# Substitutions in a minibinder against a KTSC domain

A phenylalanine marks the binding site on this KTSC domain-containing protein from Bacillota, forming a hydrophobic patch with an isoleucine and another phenylalanine on the target's strands. All structures and outcomes here are computed predictions, not assay measurements.

Target sequence: MLAYKISSLTMPEDGRFGSFQLEGLENIYFRFERQAEGYYLYPDFFKKIDNGGEFHQLNHGEKLYDSLQQALNQTLANQEKVKTMH

Starting binder, 87 residues: MSEEVRERIKKKIFEMIKNSPYVKENYNLTEEDIELASELALLLFLANVPEDEDLEEAFEGYSGKDEMMKIAIKILVGAKKREEEQQ

In silico complex, binder last:
Amino acid sequence: MLAYKISSLTMPEDGRFGSFQLEGLENIYFRFERQAEGYYLYPDFFKKIDNGGEFHQLNHGEKLYDSLQQALNQTLANQEKVKTMH
Amino acid sequence: MSEEVRERIKKKIFEMIKNSPYVKENYNLTEEDIELASELALLLFLANVPEDEDLEEAFEGYSGKDEMMKIAIKILVGAKKREEEQQ
């Protein structure tokens, strides 16, 4: 499993999407949402620019989408383990 | 929807990475690695072009192809190194 370094993680709450960045991709944010079975990557990304930003479809990257979903799952699982150790 | 166009651009990026002297001199990438790098690079390209443009024409004139490729490869190689460290 590829070990992307996820940064800037924000959890979804109150009907809002969660978001994260990959280390090395400046100003690009991925979104994810909570569903009954877990957290799922949304099929778009946001590019931040000085005066706002734009959403773009995250498609034709089936391997990329899958590897990002797996990296998100691993990161969330690791955060839960850290919380329960204390 | 322009799925065929995006697939054609991804194939052009794949060939660009595969044939790059810089890539050959600095990395030992498999075809699977190059495919993932091309998917990352396509994302970077799409983030830099308006959605309502002729994507193939925009790609042919895009001056950031080399930087896009290098960023995508750096991210992929970093992820592979971290995976190897996990054993």
């Amino acid at each position: 499993m590829l070990a992307y370094k996820i940064s800037s993680l924000t959890m979804p709450e109150d009907g809002r999407f969660g978001s994260f960045q990959l280390e090395g991709l400046e100003n690009i944010y991925f979104r994810f949402e909570r569903q009954a079975e877990g957290y799922y990557l949304y099929p778009d990304f946001f590019k931040k620019i000085d005066n706002g930003g734009e959403f773009h479809q995250l498609n034709h990257g089936e391997k990329l989408y899958d590897s990002l979903q797996q990296a998100l799952n691993q990161t969330l699982a690791n955060q839960e383990k850290v919380k329960t150790m204390h | 929807m322009s799925e065929e166009v995006r697939e054609r651009i991804k194939k052009k990026i794949f060939e660009m990475i595969k044939n790059s002297p810089y890539v050959k001199e600095n990395y030992n990438l498999t075809e699977e690695d190059i495919e993932l790098a091309s998917e990352l690079a396509l994302l970077l390209f799409l983030a830099n072009v308006p959605e309502d443009e002729d994507l193939e024409e925009a790609f042919e004139g895009y001056s950031g192809k080399d930087e896009m490729m290098k960023i995508a490869i750096k991210i992929l190689v970093g992820a592979k190194k971290r995976e190897e460290e996990q054993q």

Every substitution is in the binder, and each variant is built on and compared with the running best.

## Lys80Ile

Lys80, in helix 5, only grazes target Leu2. What happens when it becomes isoleucine?

Prediction: The ranking is essentially unchanged, and the starting design stays. Isoleucine also just brushes Leu2, so its hydrophobicity apparently adds little.

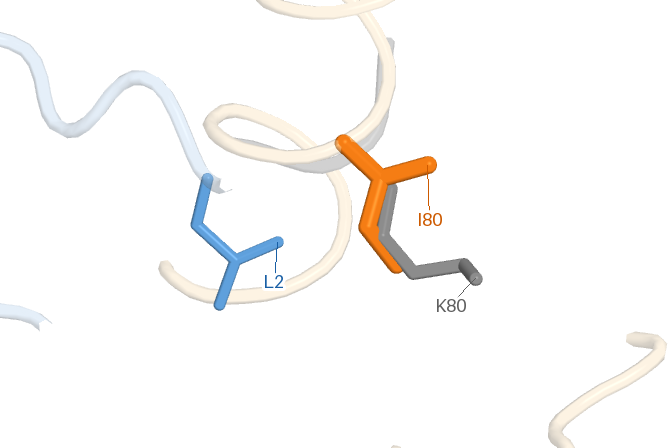
Lys80Ile near Leu2, with the old side chain gray, the new one orange and target residues blue. Throughout, dashed lines are the polar contacts of just the one model drawn; a bond that most other predictions lack is treated as absent in the text.

## Ala79Ile and Gln86Glu

In helix 5, Ala79 rests against target Tyr4 and shares a backbone hydrogen bond with target Ala3, which Gln86 skims. How do isoleucine and glutamate fare?

Prediction: The variant ranks far worse, with no reliable binding arrangement. Isoleucine may crowd the closely paired backbones, though this variant cannot separate the substitutions.

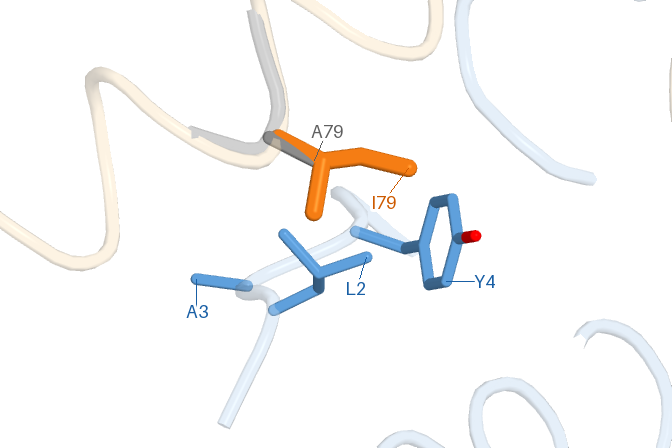
Ala79Ile laid onto the earlier design's pose, beside target Leu2, Ala3 and Tyr4.

## Glu51Tyr, Ile71Phe and Ile75Thr

Loop residue Glu51 grazes target Phe55. In helix 5, Ile71 lightly touches target Gly24 and Leu25, while Ile75 sits against both and Tyr4. What follows from changing all three?

Prediction: The modelled interaction gets weaker, and the binder's placement becomes uncertain. Smaller, polar threonine may cover the hydrophobic surface poorly, but either new aromatic ring could also contribute.

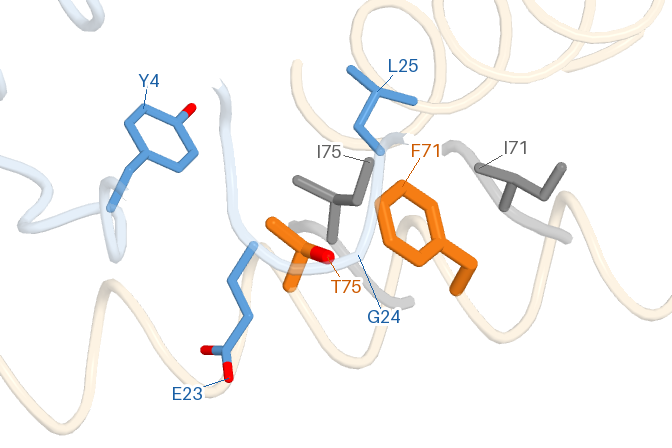
Ile75Thr and Ile71Phe near target Tyr4, Gly24 and Leu25.

## Leu76Ile

Leu76, in helix 5, lies against target Leu2. Does moving the side chain's branch point matter?

Prediction: The variant outperforms in silico and becomes the running best. Ile76 contacts target Tyr4 instead, and Ala79 now also meets Leu2. Size and hydrophobicity are unchanged, so a better shape fit is the likely reason.

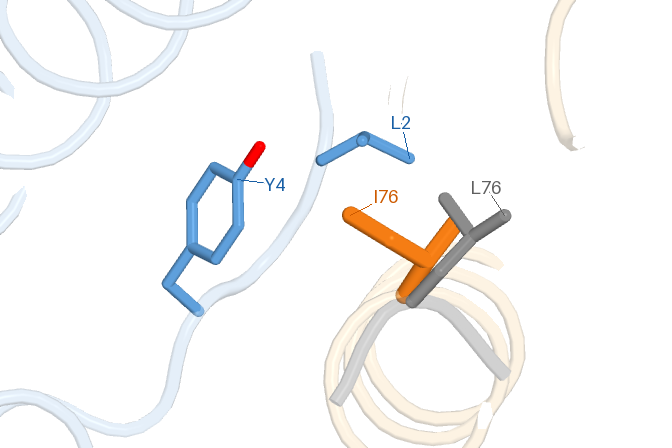
Leu76Ile beside target Leu2 and Tyr4.

## Lys10Arg and Ala79Ile

Lys10, in helix 1, has no consistent partner, while Ala79 nestles against target Leu2, Ala3 and Tyr4. What do arginine and isoleucine do here?

Prediction: Predicted affinity falls sharply, and no dependable pose emerges. Suspicion rests on Ala79Ile, which this variant shares with an earlier large loss.

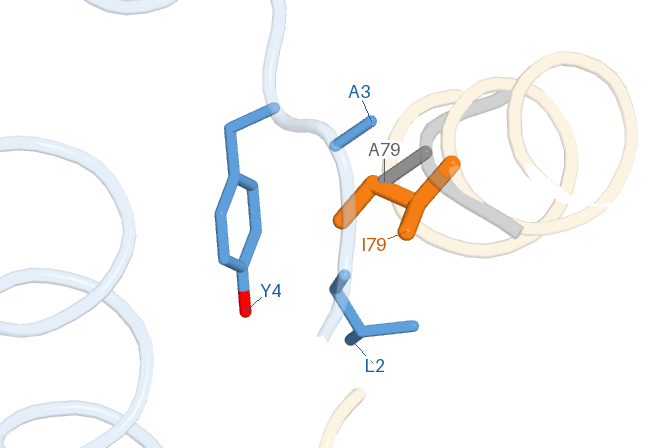
Ala79Ile overlaid on the earlier design's pose, with target Leu2, Ala3 and Tyr4.

## Leu36Met, Ile75Met and Glu83Tyr

Leu36, in helix 3, contacts target Leu2 and Lys63, and Ile75 contacts target Tyr4 and Leu25. Glu83, in helix 5, leans on target Met1 and hydrogen-bonds to its backbone. How does this trio fare?

Prediction: It ranks worse. Met36 keeps the same partners, Met75 trades Tyr4 for target Leu22, and Tyr83 meets Met1 and Leu2 without the hydrogen bond. Lost Tyr4 packing is one possible cause, though no substitution is isolated.

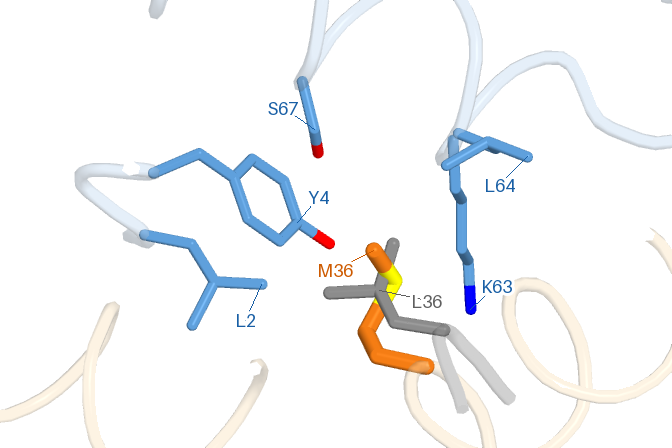
Leu36Met among target Leu2, Lys63 and Leu64.

## Leu43Glu, Arg82Glu and Glu83Asp

Leu43, in helix 3, covers the target's patch of Ile28, Phe30 and Phe45. Arg82, in helix 5, lies along target Lys5 and hydrogen-bonds to the Ala3 backbone, while Glu83 bonds to Met1. What if all three positions are acidic?

Prediction: The set is predicted to destabilize the complex severely, leaving no credible pose. Burying a carboxylate in the hydrophobic patch is probably costly, and Glu82 cannot donate arginine's hydrogen bond.

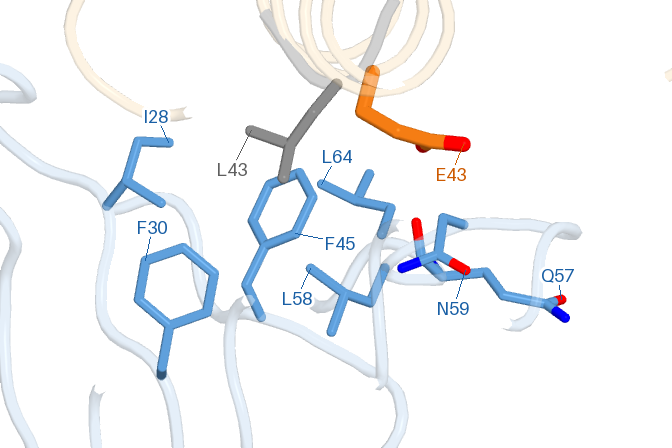
Leu43Glu facing target Ile28, Phe30 and Phe45.

## Ala79Ile

Ala79 still lies against target Leu2, Ala3 and Tyr4. What does isoleucine do alone?

Prediction: The variant underperforms badly in silico, again without a trustworthy pose. This substitution is therefore enough for a large loss, probably because its bulk obstructs the backbone hydrogen bond with Ala3.

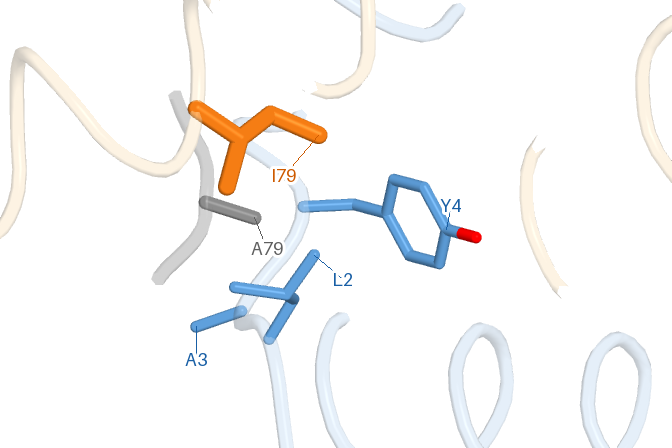
Ala79Ile beside target Leu2, Ala3 and Tyr4.

## Lys10Arg and Glu83Ala

Lys10 lacks a steady partner, and Glu83 touches target Met1 and bonds to its backbone. What comes of this pairing?

Prediction: Predicted affinity rises, and both substitutions enter the running best. Arg10 remains unpartnered, while Ala83 gives up Met1 and settles against target Leu2. A small nonpolar group may suit that spot, but the credit cannot be divided.

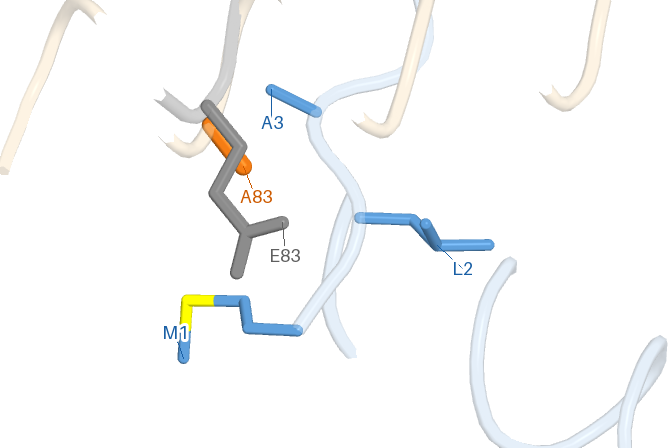
Glu83Ala near target Met1, Leu2 and Ala3.

## Leu43Phe and Leu46Val

Leu43 sits on the hydrophobic patch, and nearby Leu46 skims target Phe45 and His56. What happens when one grows and the other shrinks?

Prediction: The modelled interaction weakens. Phe43 keeps the patch and reaches target Leu58, while Val46 only brushes His56. Binder Glu35 gains a salt bridge with target Lys63, but binder Glu39 stops packing against target Glu62. The added contacts do not explain the loss; the ring may fit awkwardly, or valine may suit the helix less.

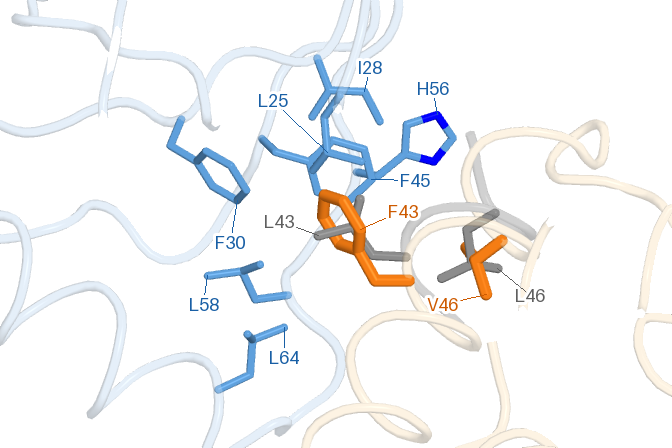
Leu43Phe and Leu46Val with target Ile28, Phe30, Phe45, His56 and Leu58.

## Glu3Gln, Arg10Lys and Leu46Phe

In helix 1, Glu3 grazes target Gln57 and Arg10 has no regular partner. Leu46 lightly touches target Phe45 and His56. How does this combination rank?

Prediction: It ranks better and becomes the running best. The restored Lys10 forms a salt bridge with target Glu62, Gln3 brushes target Gln57 and Asn59, and Phe46 only grazes His56. Binder Arg6 gains packing with Asn59, and binder Asn48 a hydrogen bond to target Lys47. Lys10 lacked its bridge earlier, so the gain may reflect a joint adjustment.

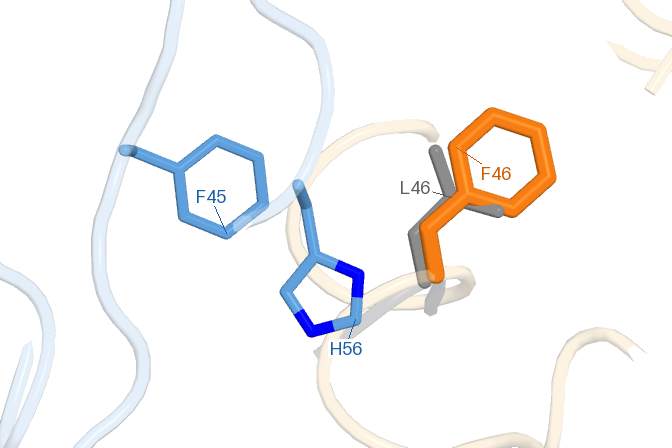
Leu46Phe beside target Phe45 and His56.

## Glu32Gln and Leu44His

In helix 3, Glu32 just reaches target Lys63, and Leu44 lies against target Leu25. What do glutamine and histidine change?

Prediction: Predicted affinity drops steeply. Gln32 has no steady contact, while His44 stays on Leu25. Binder Ala47 shifts from target Phe45 to Ile28, and Asn48 loses its hydrogen bond. A polar ring on a hydrophobic partner and the lost charge near Lys63 could both matter.

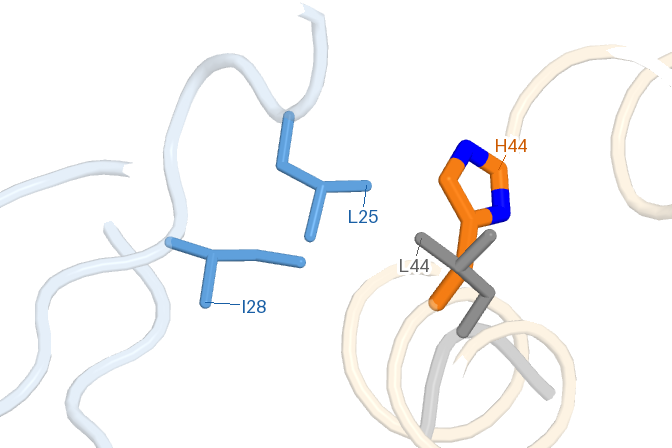
Leu44His near target Leu25 and Ile28.

## Leu43Val

Leu43 spans target Ile28, Phe30 and Phe45. What does a shorter hydrophobic side chain do?

Prediction: Valine underperforms in silico. It no longer reaches Phe30, binder Ala47 loses target Phe45, and Asn48 loses its hydrogen bond. Binder Gln3 gains one to target Gln57, but that apparently cannot offset an underfilled patch.

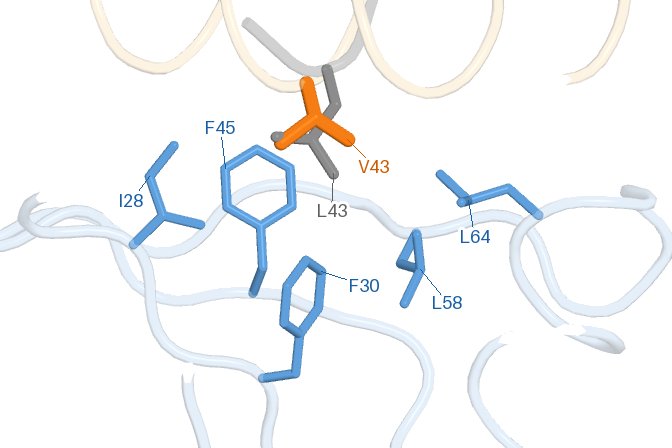
Leu43Val facing target Ile28, Phe30 and Phe45.

## Glu39Met, Asn48Gln and Lys80Val

Glu39, in helix 3, sits near the like-charged target Glu62 and hydrogen-bonds to the backbone of target Lys63 and Leu64. Asn48 bonds to target Lys47, and Lys80 now rests on target Leu2. What is the combined effect?

Prediction: The modelled interaction gets much weaker. Met39 contacts Leu64 without the hydrogen bonds, Gln48 merely grazes Lys47, and Val80 stays on Leu2. Lys10's salt bridge also disappears. The lost polar contacts probably outweigh any relief from charge repulsion.

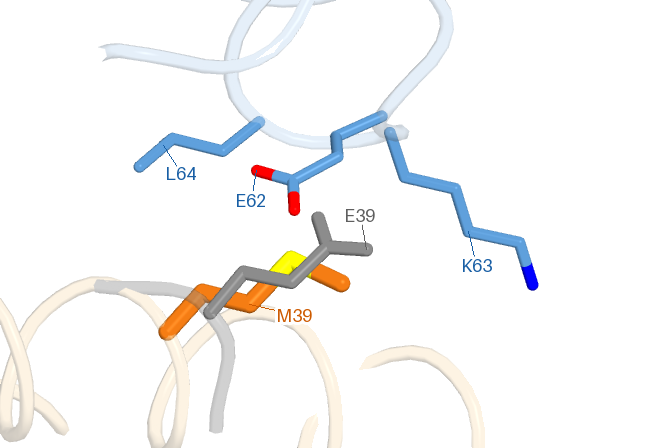
Glu39Met beside target Glu62, Lys63 and Leu64.

## Glu32Ala

Glu32 makes only glancing contact with target Lys63. What happens when it is trimmed to alanine?

Prediction: The variant ranks worse. Ala32 has no steady partner, binder Arg6 stops packing against target Asn59, and binder Glu51 loses a hydrogen bond to target His56. Glutamate may attract Lys63 even without close contact.

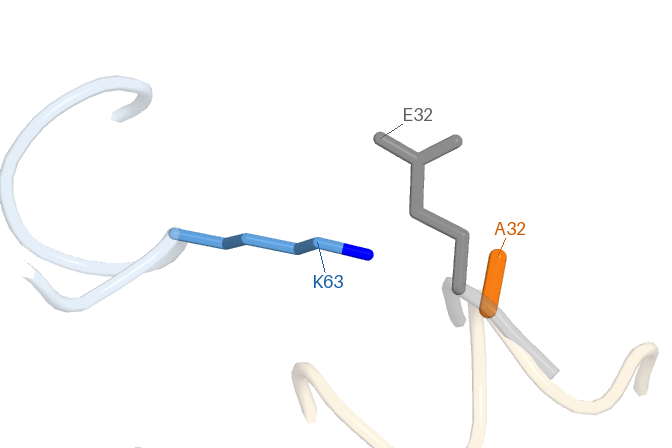
Glu32Ala near target Lys63.

## Leu44Phe and Lys80Glu

Leu44 contacts target Leu25, and Lys80 contacts target Leu2. How do an aromatic ring and a reversed charge fare?

Prediction: The pair is predicted to destabilize the complex greatly. Both keep their partners, and binder Ala47 gains target Ile28, but binder Arg6, Glu35 and Ile75 lose packing with target Asn59, Lys63 and Gly24, respectively. The ring may displace the binder, though Glu80 could share the blame.

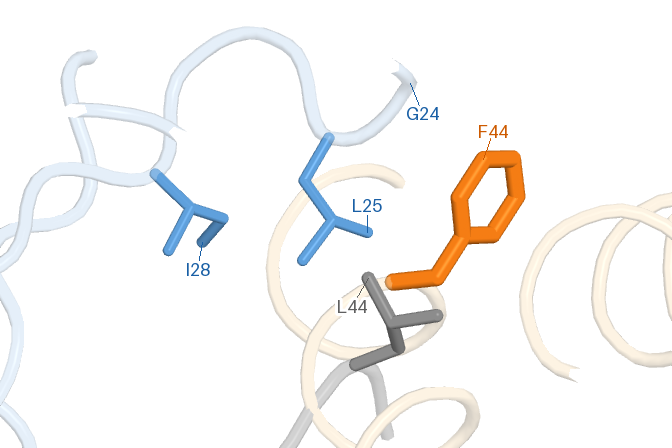
Leu44Phe near target Gly24, Leu25 and Ile28.

## The final design and what the target wants

The best design overall carries Glu3Gln, Leu46Phe, Leu76Ile and Glu83Ala, with position 10 back to lysine. It ranks far better than the start, and its interface is predicted with confidence.

Final sequence: MSQEVRERIKKKIFEMIKNSPYVKENYNLTEEDIELASELALLLFFANVPEDEDLEEAFEGYSGKDEMMKIAIKIIVGAKKRAEEQQ

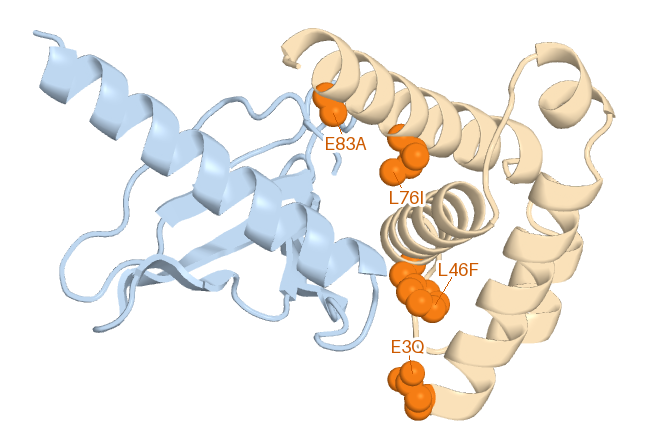
The final complex, with the target pale blue, the binder pale orange and side chains that differ from the start as orange spheres.

On binder helix 3, the predictions favor medium-sized aliphatic side chains: Leu43 over target Ile28, Phe30 and Phe45, Leu44 against target Leu25, and Leu36 and Leu40 against target Leu64. Valine appears too short at 43. Variants with a charge or ring there, or a ring at 44, also rank lower, although each carries other changes.

On helix 5, they favor Ile75 and Ile76 against target Tyr4, and a small Ala79 that lets the backbone pair with target Ala3. Isoleucine at 79 is the clearest thing to avoid. Arg82 adds a hydrogen bond to Ala3, and alanine at 83 fits beside target Leu2.

Around this core, the predictions favor keeping polar partners: Glu39 for the backbone of target Lys63 and Leu64, Arg6 and Lys10 for target Glu62, Asn48 for target Lys47, and an acidic Glu32 near Lys63, however slight its contact looks.